Researcher: A serine at the start of a helix marks this site on the carrier domain of the nonribosomal peptide synthetase sirP, from Leptosphaeria maculans. Around it lie arginines and hydrophobic side chains.

The target sequence is: PIEGTTERIIQEIWKDLIPELGEVSALDNFLQIGGHSLLQARLTRQLGMALGNRIPLRIVIQNPVLRDLALAIDKHI

The starting antibody Fv is: VH: QITLKESGPTLVKPTQTLTLTCTFSGFSPDVIYTVDSWIRQPPGKALEWLALIDFADLKHNNPSLKSRLTVTKDTSKNQVVLTMTNMDPVDTATYYCARVELETDEEYWGQGTLVTVSS VL: DIQMTQSPSSLSTSVGDRVTITCRASQGVSKWVAWYQQKPGKAPKLLIYEASSLQSGVASRFSGSGSGTDFTFTISSLQPEDVATYFCQQDGAFPLTFGQGTKLEIK

Folding the sequences together gives this model.
């Protein structure tokens, strides 16, 4: 289940990045649901805009699971 | 000063294997997050994406050609290599390599190399 | 595979005119469409990415819009150096696919 603000932001961005994406779980892996490196770059930019803080691309690349990414972002901020 | 250069044979016979090398020059060593692609264009026709390989060796091949294509990367030589088996005259095209820098969205293309498949 | 259908296939118009080229995706691709310019004997050049973002070093007369399945590329005032073939490309899903192109000429 999606918990907290950062996970919700990631969920909304994933839905925008991947056309016709279905239900998203906090345990889903971006690379397994249709994501790839080009989309990870887009995800990074959209996260920075939504959160008001630049997010390094490496954080997104190293954390393809939604919950792991949310935790890594929260630690970075 | 940044360049991409495709090298390999310009004439191959049907059934032979094509190997093309893309050599990258002028990129800063700090450029890590890249996606490298191979694209071809038959004379007078549309561009066709063939394959890509990213900085982590994640690969995607065009499924219409998937059993024929292998893409590999040699980071120590700044090269990406395309291998395409069982060439046919319909594979005659200009072959391009291209790089996207994921942190900047900068995109670079080689000049292309025409490969003719003929007896 | 997501098919990209461009319209028109060719266009002949005058310097200073507004040019509009459209591209329709067979499935939704969000805003993940790029537009390329290609001159004879040259590699394609990226002009627009993510439907509407202008690539670095590209003249402001070029623009793009759209989301989902319908995308538009515009040259606000055609210049002689804009004679080329223009392609849309989707990069939202694999395999990456290109439109068949629009050949632009000056009459």
């Amino acid at each position: 289940p999606i918990e907290g603000t950062t996970e919700r932001i990631i969920q909304e961005i994933w839905k925008d990045l991947i056309p016709e994406l279905g239900e998203v779980s906090a345990l889903d892996n971006f690379l397994q649901i249709g994501g790839h490196s080009l989309l990870q770059a887009r995800l990074t930019r959209q996260l920075g805009m939504a959160l008001g803080n630049r997010i390094p691309l490496r954080i997104v690349i190293q954390n393809p699971v939604l919950r792991d990414l949310a935790l890594a972002i929260d630690k970075h901020i | 000063q940044i360049t991409l250069k495709e090298s390999g044979p310009t004439l191959v016979k049907p059934t032979q294997t094509l190997t093309l090398t893309c050599t990258f020059s002028g990129f800063s060593p700090d450029v890590i997050y890249t996606v490298d692609s191979w694209i071809r264009q038959p004379p007078g026709k549309a561009l066709e994406w063939l394959a890509l390989i990213d900085f982590a060796d994640l690969k995607h091949n065009n499924p219409s050609l998937k059993s024929r294509l292998t893409v590999t990367k040699d980071t120590s030589k700044n090269q990406v290599v395309l291998t395409m088996t069982n060439m046919d005259p319909v594979d005659t095209a200009t072959y391009y390599c291209a790089r996207v820098e994921l942190e900047t969205d900068e995109e670079y293309w080689g000049q292309g190399t025409l490969v003719t498949v003929s007896s | 595979d997501i098919q990209m259908t461009q319209s028109p296939s060719s266009l002949s118009t005058s310097v200073g005119d507004r040019v509009t080229i459209t591209c329709r995706a067979s499935q939704g691709v969000s805003k993940w469409v790029a537009w390329y310019q290609q001159k004879p004997g040259k590699a394609p050049k990226l002009l627009i990415y993510e439907a509407s973002s202008l690539q670095s070093g590209v003249a402001s007369r070029f623009s793009g819009s759209g989301s989902g399945t319908d995308f538009t590329f515009t040259i606000s005032s055609l210049q002689p150096e804009d004679v080329a073939t223009y392609f849309c490309q989707q990069d939202g899903a694999f395999p990456l696919t290109f439109g068949q192109g629009t050949k632009l000429e000056i009459k």

Modeller: The structures and binding effects here are computed, so however believable they seem, none is a measurement. H: and L: mark the binder's heavy and light chains, and target residues have no prefix. Numbering runs sequentially along each chain.

Researcher: Each round is compared with the incumbent, the best design so far. With H:Asp54 to Gln, is binding stronger or weaker?

Modeller: Weaker, by prediction. In CDR-H2, the aspartate rests against Ser37 and hydrogen-bonds to it. Glutamine cannot be placed reliably, but it is longer and uncharged, and either difference might spoil that pairing.

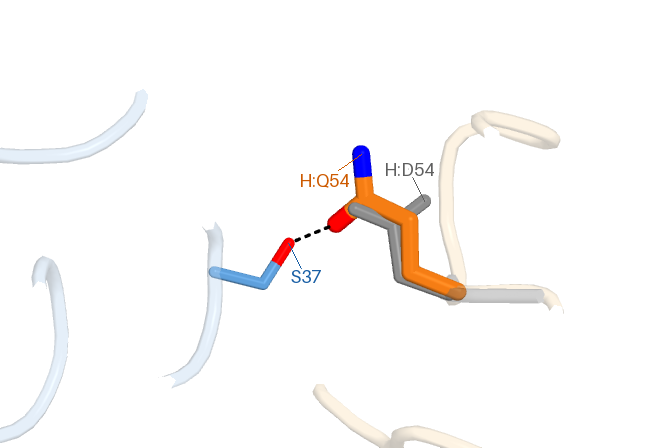
H:Asp54 to Gln beside Ser37, with the old side chain gray, the new one orange and the target blue. Each close-up shows one of several predicted models, with close polar atoms joined by dashes; some don't hold up in repeat predictions, and the text doesn't count them.

Researcher: For H:Tyr33 to Ile, which way does binding change, if at all?

Modeller: Downward: predicted binding deteriorates. This CDR-H1 tyrosine lies across Leu57, Arg58 and Ile61 on a target helix. Isoleucine's position is uncertain; although hydrophobic, it probably cannot cover as much surface as the ring.

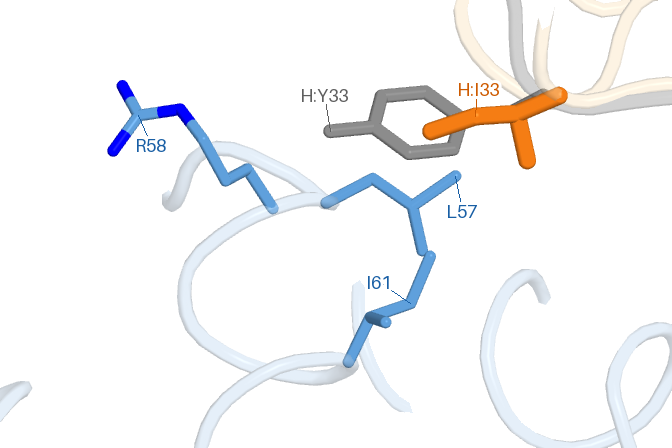
H:Tyr33 to Ile, with Leu57, Arg58 and Ile61.

Researcher: Does the antibody bind better with H:Tyr33 to Gln?

Modeller: No, it is predicted to bind far worse, and the starting design remains the incumbent. Glutamine also has no dependable placement. Isoleucine's smaller penalty suggests that this patch values hydrophobicity as well as a broad ring.

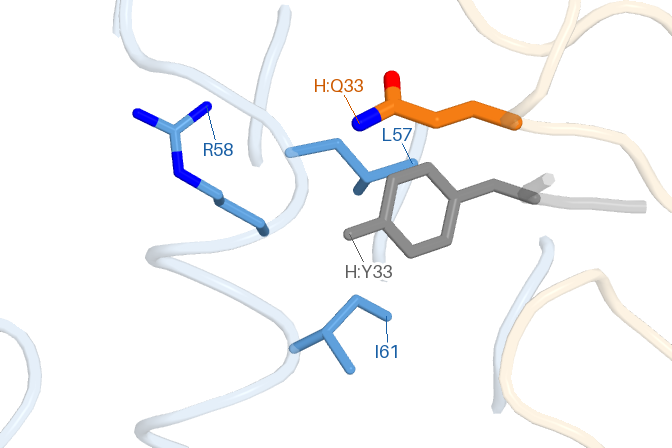
H:Tyr33 to Gln, with Leu57, Arg58 and Ile61.

Researcher: What is the predicted consequence of H:Asp105 to Thr?

Modeller: Improvement. The CDR-H3 aspartate forms a salt bridge with Arg45, whereas threonine simply lies against that arginine. L:Glu50 also pairs with Arg45, so the aspartate may add too little to repay the cost of shedding water. Threonine is carried forward.

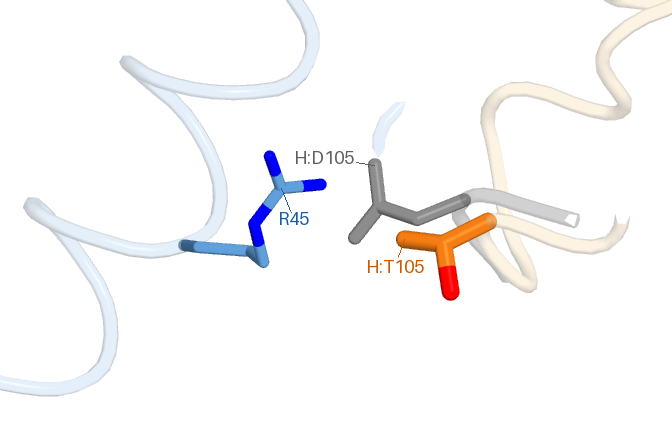
H:Asp105 to Thr, with Arg45.

Researcher: Does H:Val100 to Leu weaken the interaction?

Modeller: No, the modelled interaction tightens, and leucine joins the incumbent. Valine at this CDR-H3 position makes no consistent contact with the target, while the longer leucine just grazes Leu38. It may fill a gap or support the loop, though so light a contact hardly explains the gain.

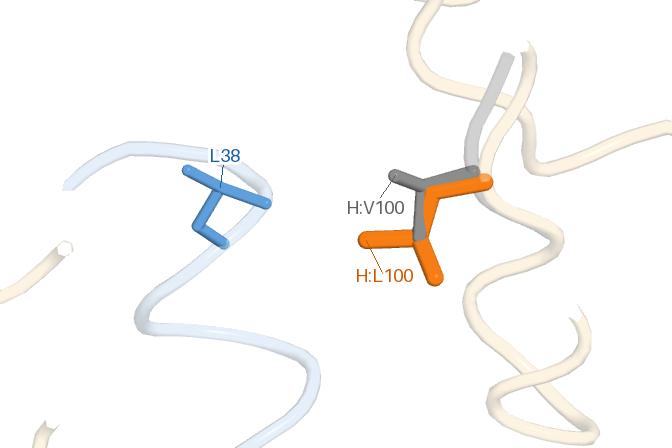
H:Val100 to Leu, with Leu38.

Researcher: Which direction does binding move with L:Asp91 to Gln?

Modeller: Upward in the predictions, so this replacement is kept too. The CDR-L3 aspartate has a salt bridge and a backbone hydrogen bond to Arg42, and glutamine retains only the backbone bond. A neutral polar side chain may be less costly to enclose here than a carboxylate, even one paired with arginine.

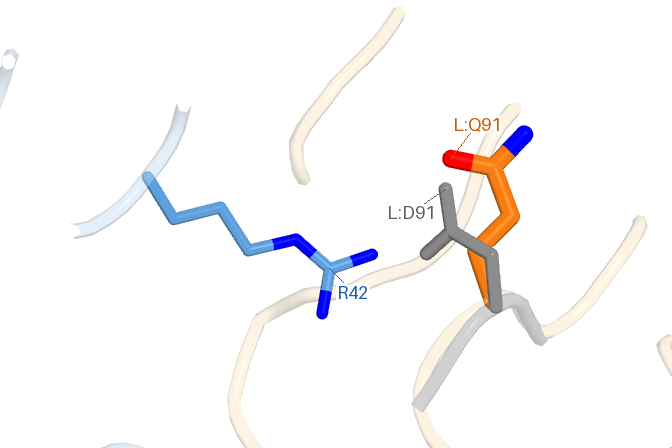
L:Asp91 to Gln, with Arg42.

Researcher: Pick the word for binding with H:His60 to Arg: stronger or weaker?

Modeller: Neither; it is computed to be about equal. Both side chains only brush His36 from CDR-H2, which suggests a peripheral position. H:Val35 gains contact with Leu38, without evident benefit. Histidine stays.

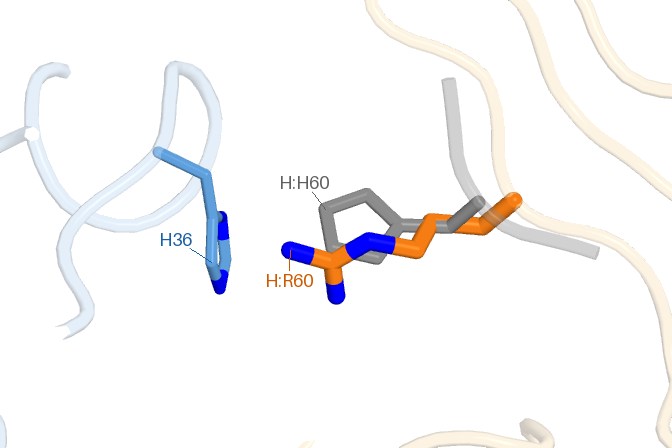
H:His60 to Arg, with His36.

Researcher: For L:Trp32 to Tyr, what is the direction of any change?

Modeller: There is essentially no predicted shift. In the incumbent, this CDR-L1 tryptophan sits against Leu17 and Arg42, and tyrosine keeps only the Arg42 contact. An aromatic face against the arginine may be what matters most. The incumbent keeps tryptophan.

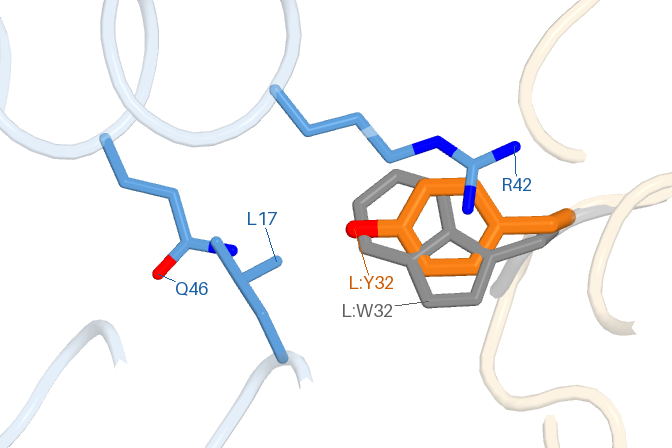
L:Trp32 to Tyr, with Leu17, Arg42 and Gln46.

Researcher: Is the target bound better with H:Thr105 to Gln?

Modeller: No, predicted binding is about the same, so threonine remains. By now it only skims Arg45. Glutamine makes fuller contact there, and H:Leu102 meets Leu38, yet neither brings a clear gain. Since both neutral residues serve, the earlier benefit may have come from removing the charge.

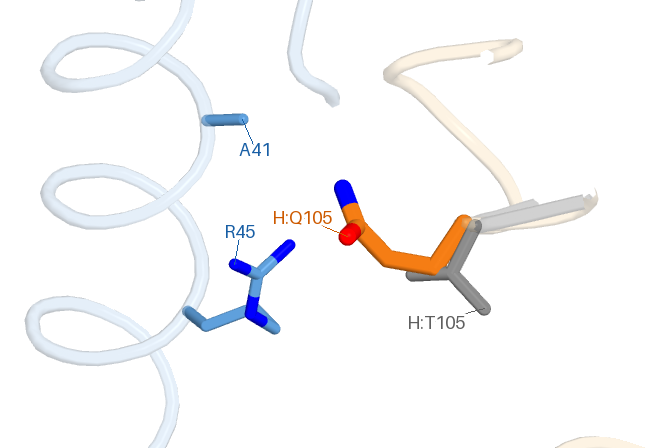
H:Thr105 to Gln, with Ala41 and Arg45.

Researcher: How would you sum up the predicted effect of H:Asp54 to Asn?

Modeller: A steep decline. Asparagine still hydrogen-bonds to Ser37 but no longer nestles against it, and L:Phe94 loses the contact it has with Leu38 in the incumbent. Asparagine is nearly aspartate's size, and both amides fare worse, so the carboxylate itself seems important, perhaps as a better hydrogen-bond acceptor at the helix's start.

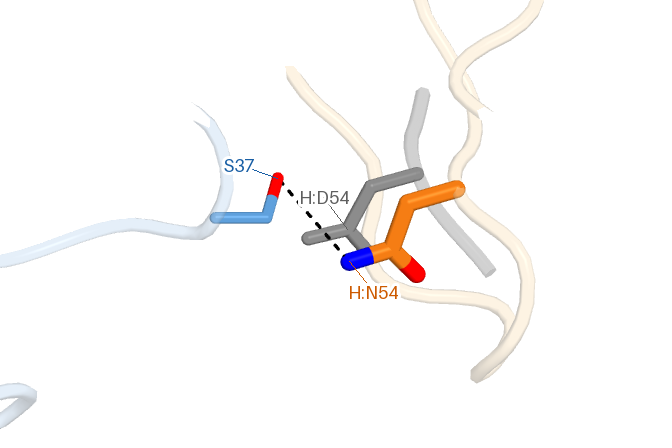
H:Asp54 to Asn, with Ser37.

Researcher: Is the interaction weakened by H:Leu52 to Asp?

Modeller: No, it is essentially unaffected in the model. This CDR-H2 leucine scarcely reaches Leu38, and aspartate has no lasting target contact. Elsewhere, H:His60 settles against His36 and H:Leu102 against Leu38, while L:Phe94 comes away from Leu38. These shifts may cancel out. Leucine is retained.

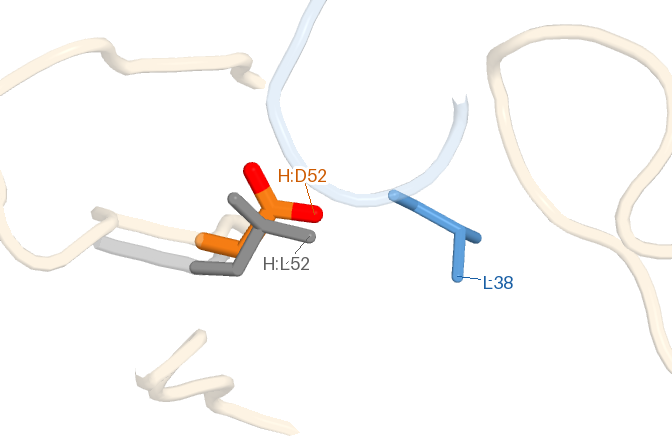
H:Leu52 to Asp, with Leu38.

Researcher: Where does binding go with L:Phe94 to Leu?

Modeller: Downward, as computed. The CDR-L3 phenylalanine covers His36 and Leu38, whereas leucine only grazes His36. H:Val35 picks up contact with Leu38, but that apparently cannot make up for the missing ring.

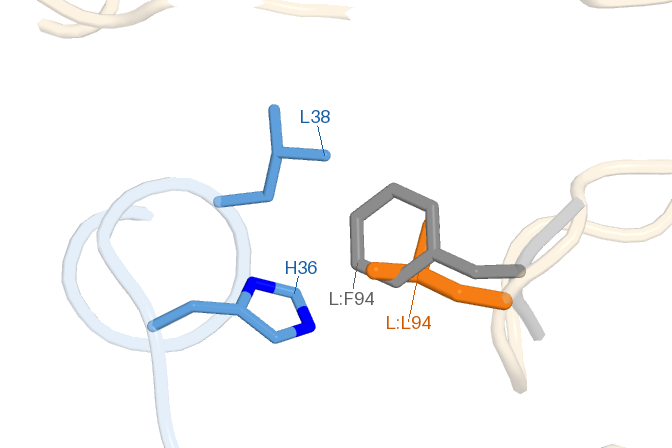
L:Phe94 to Leu, with His36 and Leu38.

Researcher: Stronger or weaker with H:Glu103 to Arg?

Modeller: Weaker, the prediction says. Both side chains lean on Leu57 from CDR-H3, so the contacts do not explain the loss. A positive charge may be unwelcome at a site bearing Arg42, Arg45 and Arg58.

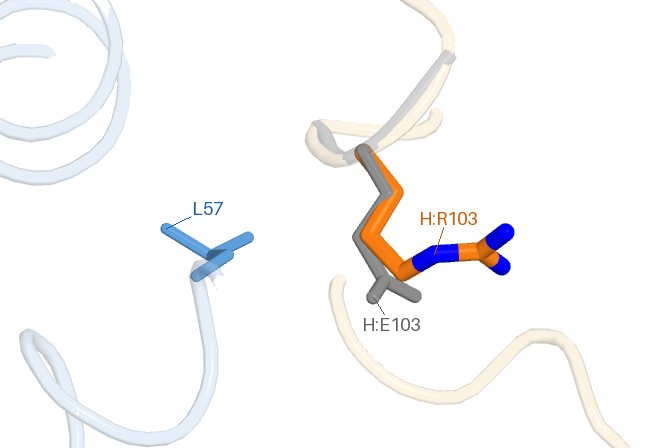
H:Glu103 to Arg, with Leu57.

Researcher: For L:Phe94 to Tyr, which way does any change run?

Modeller: Downward: modelled binding worsens. Tyrosine holds on to His36 but loses Leu38, possibly because its hydroxyl needs extra room or a polar partner. Both replacements here give up the ring's contact with Leu38, and together they suggest a preference for a nonpolar aromatic residue.

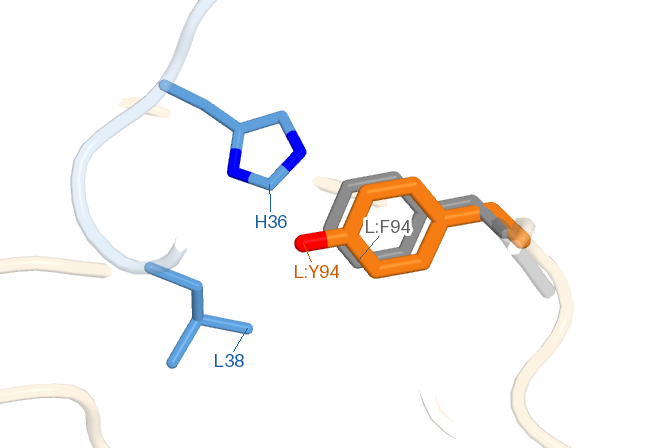
L:Phe94 to Tyr, with His36 and Leu38.

Researcher: Does H:Phe55 to Trp give better binding?

Modeller: No, worse binding is expected. This CDR-H2 phenylalanine rests on Ile61. Tryptophan keeps that contact and also reaches Ser37, where its bulk might crowd the pairing with neighbouring H:Asp54, although the contacts show no such disruption.

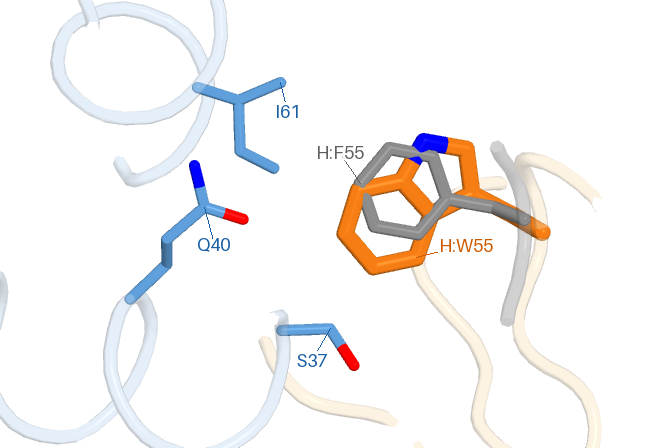
H:Phe55 to Trp, with Ser37, Gln40 and Ile61.

Researcher: What effect is predicted for H:Glu106 to Arg?

Modeller: None. Neither side chain at this CDR-H3 position consistently touches the target, which may be why the charge reversal is tolerated here but costly at H:Glu103. The incumbent is unchanged.

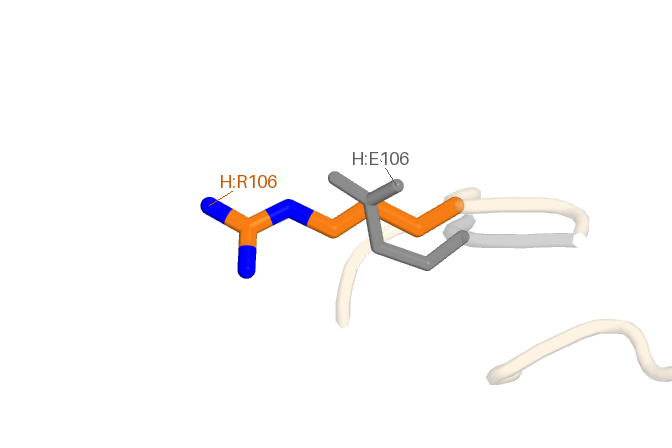
H:Glu106 to Arg, with no target residue near enough to be drawn.

Researcher: Which design comes out best overall?

Modeller: The one combining H:Asp105 to Thr, H:Val100 to Leu and L:Asp91 to Gln. It is predicted to bind far better than the start, and its interface is modelled with confidence.

Its sequence is: VH: QITLKESGPTLVKPTQTLTLTCTFSGFSPDVIYTVDSWIRQPPGKALEWLALIDFADLKHNNPSLKSRLTVTKDTSKNQVVLTMTNMDPVDTATYYCARLELETTEEYWGQGTLVTVSS VL: DIQMTQSPSSLSTSVGDRVTITCRASQGVSKWVAWYQQKPGKAPKLLIYEASSLQSGVASRFSGSGSGTDFTFTISSLQPEDVATYFCQQQGAFPLTFGQGTKLEIK

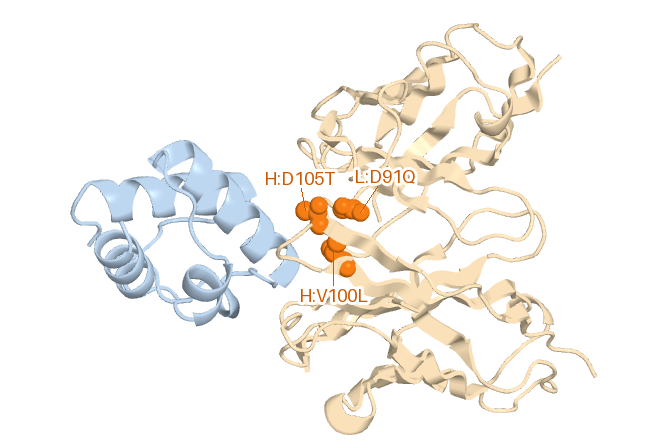
The whole final complex, with the target pale blue, the binder pale orange and the side chains that differ from the start as orange spheres.

Researcher: So what does this target want from a binder?

Modeller: The predictions favor a short carboxylate, H:Asp54, against Ser37, and well-fitted aromatic rings on the surrounding surface: H:Tyr33 across Leu57, Arg58 and Ile61, H:Phe55 on Ile61, and L:Phe94 on His36 and Leu38. Against Arg42, tyrosine serves about as well as L:Trp32. H:Leu102 on Ser37 and Ala41, and L:Glu50 paired with Arg45, complete the interface, though no round tests them.

They also favor neutral polar residues, L:Gln91 and H:Thr105, over aspartates that form salt bridges, so an arginine on the target does not always call for an acid opposite it. Near Leu38, the longer H:Leu100 is preferred to valine. They count against amides in place of H:Asp54, losing the ring of H:Tyr33 or L:Phe94, adding a hydroxyl to L:Phe94, enlarging H:Phe55 to tryptophan, and putting arginine in place of H:Glu103.